Designing a minibinder against a Pseudomonas DUF2383 domain-containing protein

Target sequence: MNDKTHTLNELIEITRDGERFYRHALGEVKSPELRQVFEEMAQVKNAVIQALAVKVAAGDEHPAQGGTLSGRLREAYADARAGLASDKDATYIVQLEATEDRILAAYEDALKEADADVQALLGIELPKIRACHARMSALKKSLA

Starting binder sequence: MSKKERQRRALRKFRKKAEDLIKEFIDDGSNDDETKELKDETDKYIDDFDEVIEEEEEEDEDDRDDDDV

The predicted pose of the binder on its target:
């Protein structure tokens, strides 16, 4: 198993968790403004996934096609929490911000062990991940 | 349906979904370490869920009536 491919596919999977979670939450939240934010976030995640997938394919390997089971579990948890909450939209914001924390941590960890090739790729993609995280962190802070 | 009944129903739905995910993971050939990790994460979410239910119960007990004298 190629270590580069393993690292990139782990990032694809956790990023796909994020994309799927945003698209799921899109169908659950009521605020039109929030729906737009979530759609934009899903689009950024998809673009990052495609960039990583191109790199995996360039190495004659198969890019990951799914997310993680932990991500599916988190979606189910968010839905259950929203069912109890008076503010359903706020619940999804909180859970998606937590997902962004997890995604960012995975990218930063990957960068620590990355070879020069992966470092160059993440130099392009990590700013996008940081921007997503910052936007959702600000949105969560605005709930106060 | 009572608020307590809704809360218990929501927890039951989450528990069933988590169990289904774990079974699917095992059926896909996961190893024991990965299965244990998923179960531990599920237990953590159940604890968080119970804490939320307890907080909602406390808020209801402290709620003021709309009809103040």

Every structure and outcome here reflects a computer model's view of the interface, and none comes from a laboratory measurement.

Do the binder swaps L38->I + E41->D + F49->Y damage predicted binding to the target?

Result: They do; predicted binding suffers. In the starting binder's second helix, L38 rests against target L69, E41 hydrogen-bonds to target S70 and touches L73, and F49 covers target Y77, A80 and L84. The candidate cannot be placed reliably, and no single swap can be blamed. All three are dropped.

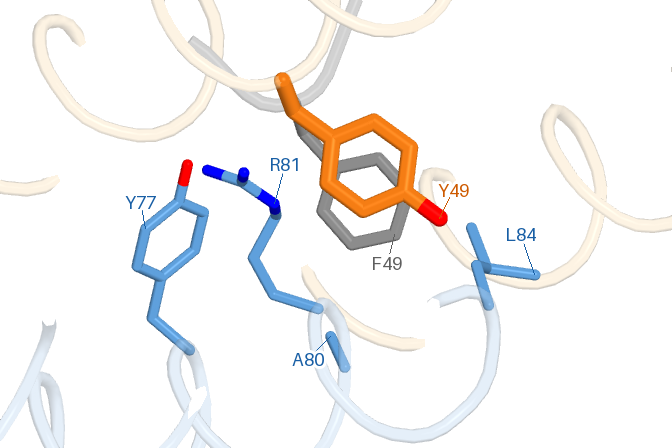
F49->Y near target Y77, A80, R81 and L84, with the old side chain gray, the new one orange and target residues blue. Here and below, any dashes link polar atoms that lie close in one sampled model; some don't hold up in repeat predictions, and the text doesn't count them.

What would you expect E41->Y alone to do to binding strength?

Result: Probably weaken it. The model finds no trustworthy arrangement for this candidate. A bulky, rigid ring may fit poorly where glutamate reaches target S70 and L73, so E41 stays.

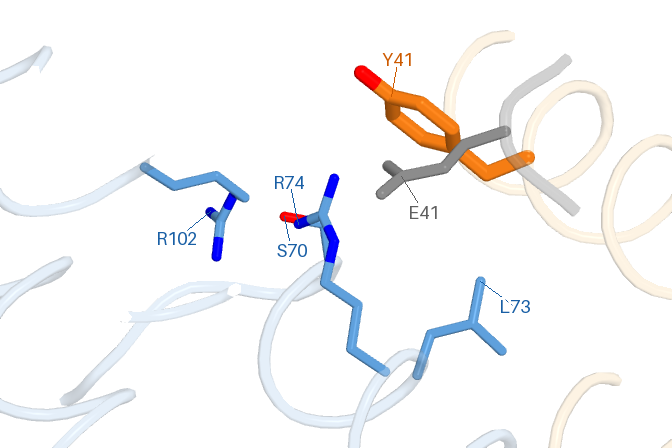
E41->Y near target S70, L73, R74 and R102.

Does F14->W improve complementarity with the target?

Result: No, predicted binding worsens. F14, in the binder's first helix, nestles against target L73, A76 and Y77. With tryptophan the placement becomes uncertain, perhaps because the larger ring overfills this hydrophobic patch. F14 is retained.

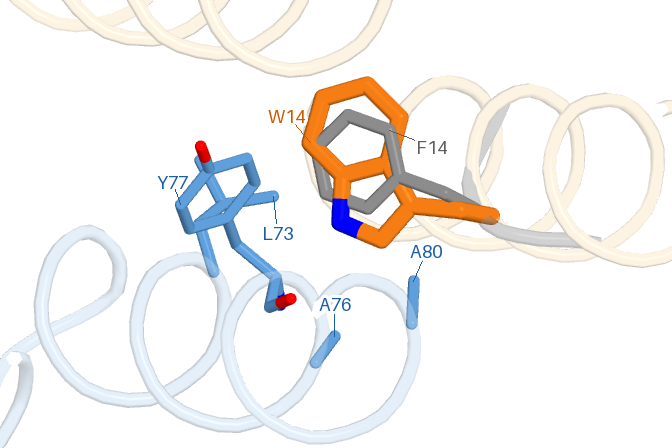
F14->W near target L73, A76, Y77 and A80.

With R6->P, does predicted binding drop?

Result: No, it holds steady. Both residues only graze target L84. Proline usually disrupts helices, but this position near the start of the first helix may be forgiving. The swap is not kept.

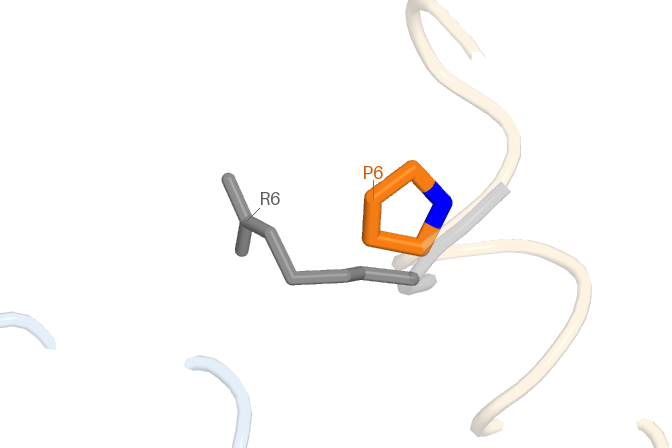
R6->P, with no target residue near enough to draw.

Which binds more strongly in the model, F25->Y or the best design so far?

Result: Neither; they look equivalent. Either ring, on the first helix, leans against target L69, and the added hydroxyl finds no evident partner. F25 stays.

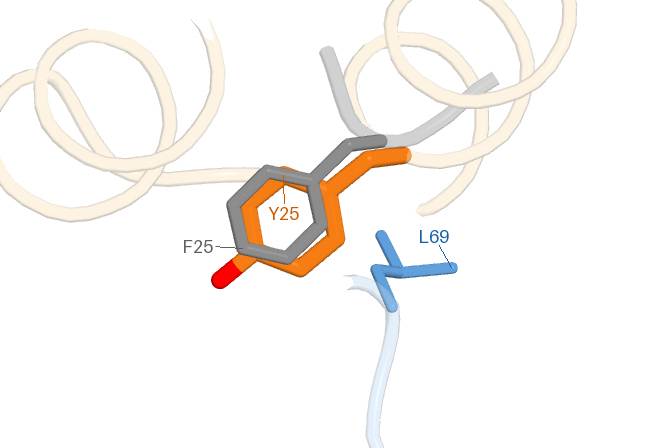
F25->Y beside target L69.

Does F14->K favour or disfavour binding?

Result: It disfavours predicted binding. The aromatic contact with target L73, A76 and Y77 gives way to an uncertain placement, plausibly because a charged, flexible chain suits that greasy surface poorly. Together with the tryptophan result, this suggests that both size and hydrophobicity matter. The swap is dropped.

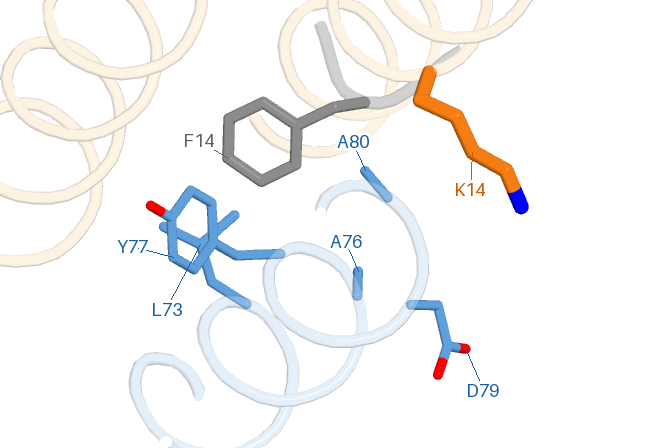
F14->K near target L73, A76, Y77, D79 and A80.

Does F14->K + L21->K + V52->L harm the modelled interaction?

Result: It does; predicted binding suffers. Originally, binder L21 lies against target R72 and L73, and binder V52 against target R81. The candidate has no dependable placement. Lysine at 21 might repel R72, but F14->K is harmful by itself, so the other swaps cannot be judged. The starting binder remains the best design so far.

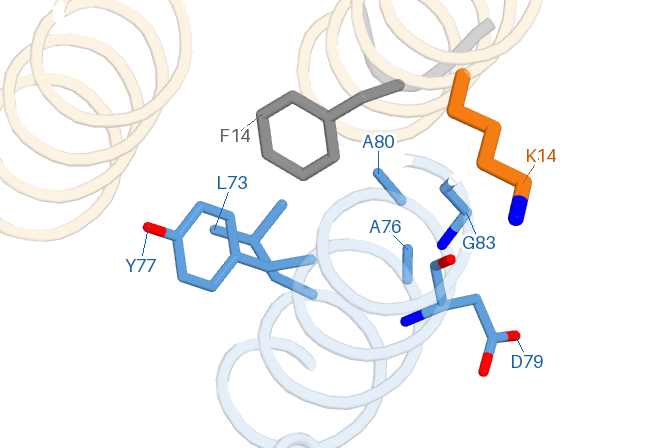
F14->K near target L73, A76, Y77 and A80, with the candidate laid onto the earlier design's pose.

What, if anything, would you expect E24->Q to do to binding?

Result: Probably nothing. E24, on the first helix, forms a salt bridge with target R72, whereas neutral glutamine makes no lasting contact. The bridge therefore seems to contribute little, as is common for charge pairs exposed to water. E24 stays.

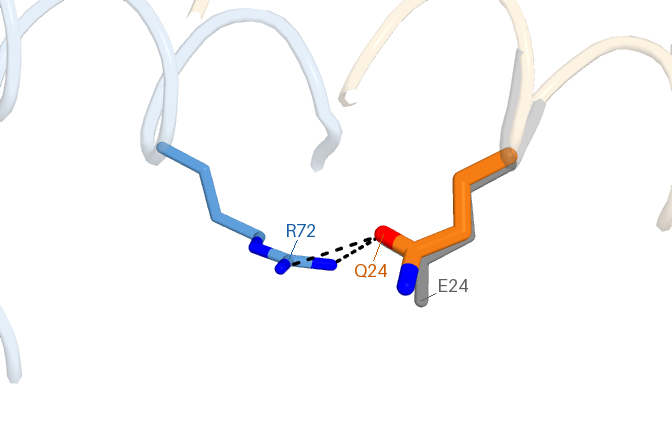
E24->Q beside target R72.

Does F49->L improve the fit to the target?

Result: Yes, predicted binding improves greatly. Leucine keeps the contacts with target Y77 and A80 and meets R81 in place of L84, while binder I53 now reaches target L84. The smaller hydrophobic side chain probably lets the second helix settle more snugly. This candidate becomes the best design so far.

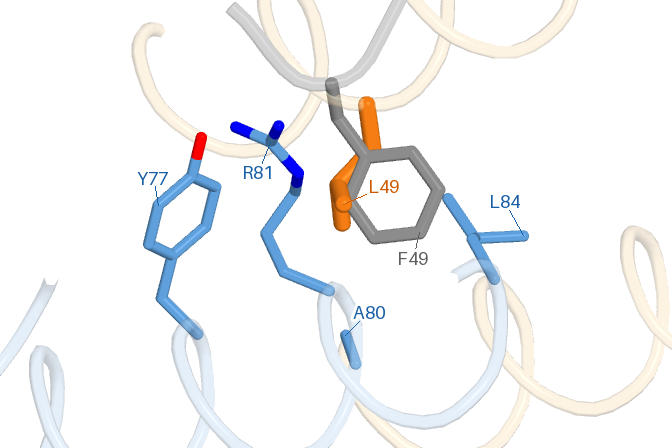
F49->L near target Y77, A80, R81 and L84.

Does predicted binding fall with K17->R?

Result: No, it holds steady. Both side chains reach from the first helix to target A76. Arginine also brings its positive charge close to target R72, at no apparent net cost. K17 is retained.

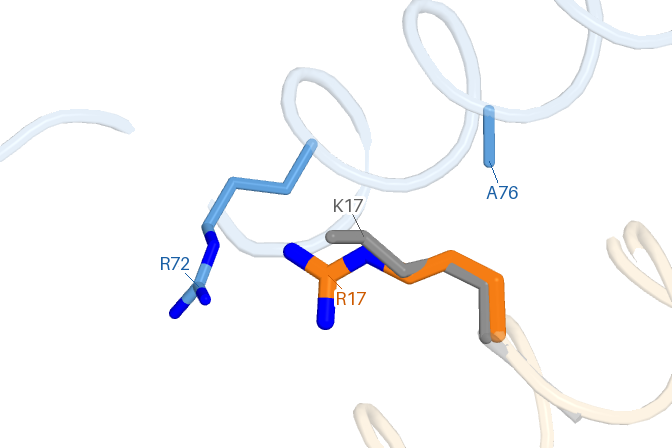
K17->R near target R72 and A76.

Which is predicted to bind more strongly, Q7->V + E24->N + V52->T or the best design so far?

Result: The best design so far, by a wide margin. Valine at 7 preserves glutamine's contact with target L84, while asparagine at 24 loses the salt bridge to target R72. Threonine at 52 trades valine's packing against target R81 and L84 for a hydrogen bond to R81, and binder I53 loses L84 too. New contacts, binder L38 with target S70 and a hydrogen bond from binder D48 to target Y77, do not compensate.

Since E24->Q gave up the same bridge harmlessly, poorer coverage of L84 is a plausible cause, though no swap is isolated. All three are dropped.

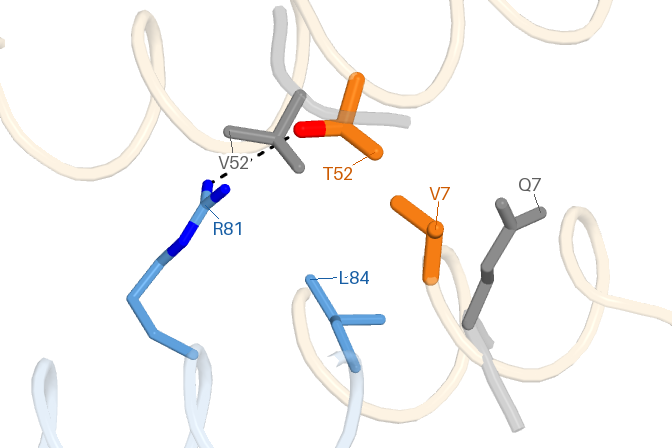
V52->T and Q7->V near target R81 and L84.

Does F25->M work for or against binding?

Result: It favours predicted binding. Methionine still sits against target L69, and farther along the first helix binder A10 gains contact with target A80. A flexible hydrophobic chain may allow better seating than the rigid ring of phenylalanine or tyrosine. M25 joins L49 in the best design so far.

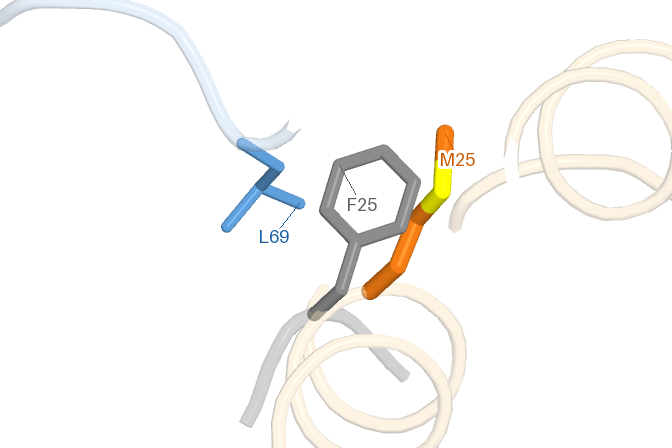
F25->M beside target L69.

Does Y45->F damage predicted binding?

Result: It doesn't; the prediction is stable. Either ring on the second helix contacts target L73, R74 and Y77. The starting design's hydrogen bond from Y45 to target R74 is already absent, so the hydroxyl seems dispensable. Y45 stays.

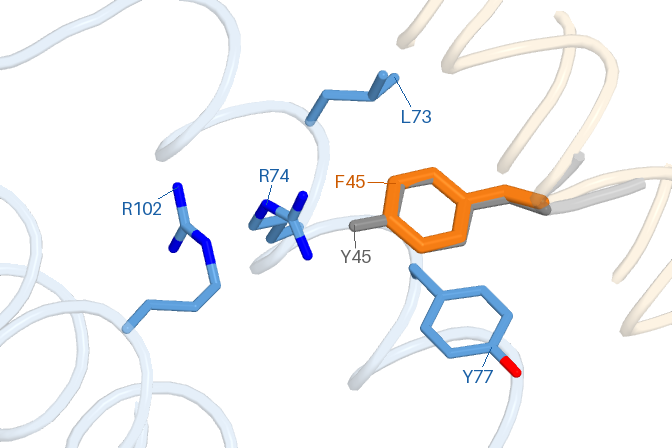
Y45->F near target L73, R74, Y77 and R102.

What would you expect A10->I + D28->Q + E41->L to do to binding strength?

Result: Probably strengthen it. Isoleucine at 10 keeps alanine's contacts with target A80 and L84 and extends to G83. Glutamine at 28 just brushes target L69, where aspartate had no stable contact. Leucine at 41 gives up the hydrogen bond to target S70 and a salt bridge glutamate now makes with R74, lying instead against L73 and R74. Elsewhere, binder R6 hydrogen-bonds to the backbone of target G83, and binder E24 meets target L69.

Added hydrophobic contact may outweigh the lost polar bonds, and leucine may fit at 41 where tyrosine seemed too bulky, but the credit cannot be divided. All three swaps enter the best design so far.

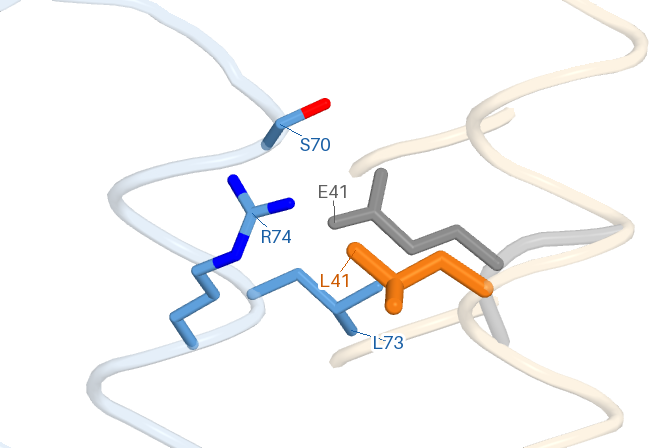
E41->L near target S70, L73 and R74.

Does D48->L improve complementarity at the interface?

Result: No, predicted binding is essentially unchanged. Aspartate and leucine both touch target Y77 from the second helix, so extra hydrophobicity apparently helps little without new contacts. D48 stays.

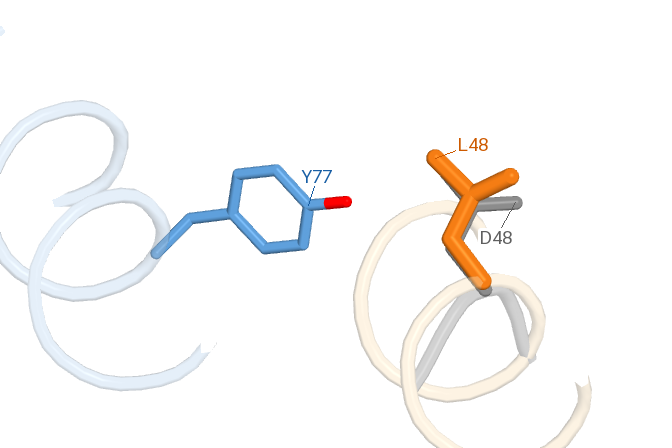
D48->L beside target Y77.

With L41 now nearby in the binder, does Y45->F lower predicted binding?

Result: No, it holds steady. The ring again contacts target L73, R74 and Y77 with or without its hydroxyl, which suggests that the ring does the work. Y45 is retained.

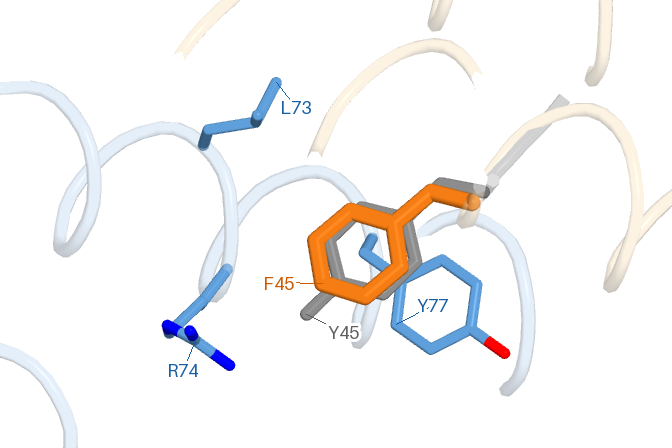
Y45->F near target L73, R74 and Y77.

Which binds more strongly in the model, K36->Q or the best design so far?

Result: Neither; they look equivalent. Neither residue at this second-helix position keeps hold of the target, which likely explains the indifference. K36 stays.

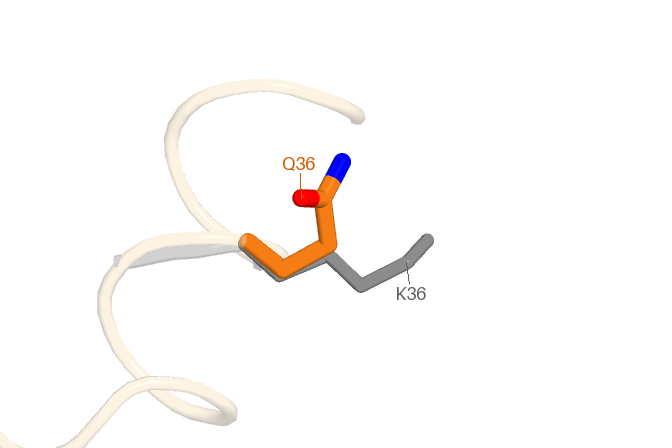
K36->Q, with no target residue near enough to draw.

The best design overall carries A10->I + F25->M + D28->Q + E41->L + F49->L. It is predicted to bind far better than the starting binder, and its interface is modelled with confidence.

Final binder sequence: MSKKERQRRILRKFRKKAEDLIKEMIDQGSNDDETKELKDLTDKYIDDLDEVIEEEEEEDEDDRDDDDV

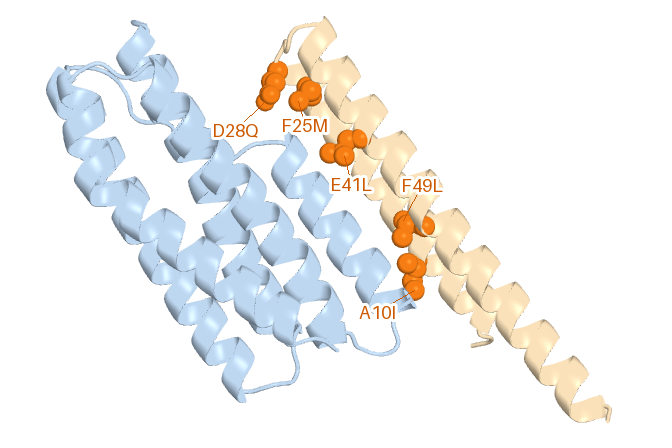
The final complex, with the target pale blue, the binder pale orange and side chains that differ from the start as orange spheres.

The predictions favour a binder whose two helices cover the target's largely hydrophobic helical face, from L69 to L84, with well-sized nonpolar side chains. In the middle, target L73, A76 and Y77 suit phenylalanine at binder position 14, flanked by L21 and by either tyrosine or phenylalanine at 45. Target Y77, A80 and R81 strongly favour leucine over phenylalanine at 49, with binder V52 and I53 covering target L84. At the other end, target L69 prefers methionine at 25 to an aromatic ring, with binder L38 alongside. Binder I10 and L41 extend the nonpolar surface, although their support comes only from a joint change with Q28.

The predictions argue against tryptophan or lysine at binder position 14 and tyrosine at 41, and more tentatively against a polar residue at 52. They give little reason to protect the salt bridge to target R72, and show no gain from the swaps tried at binder positions 6, 17, 36 and 48. What they favour most is close hydrophobic fit, even when that means a smaller side chain.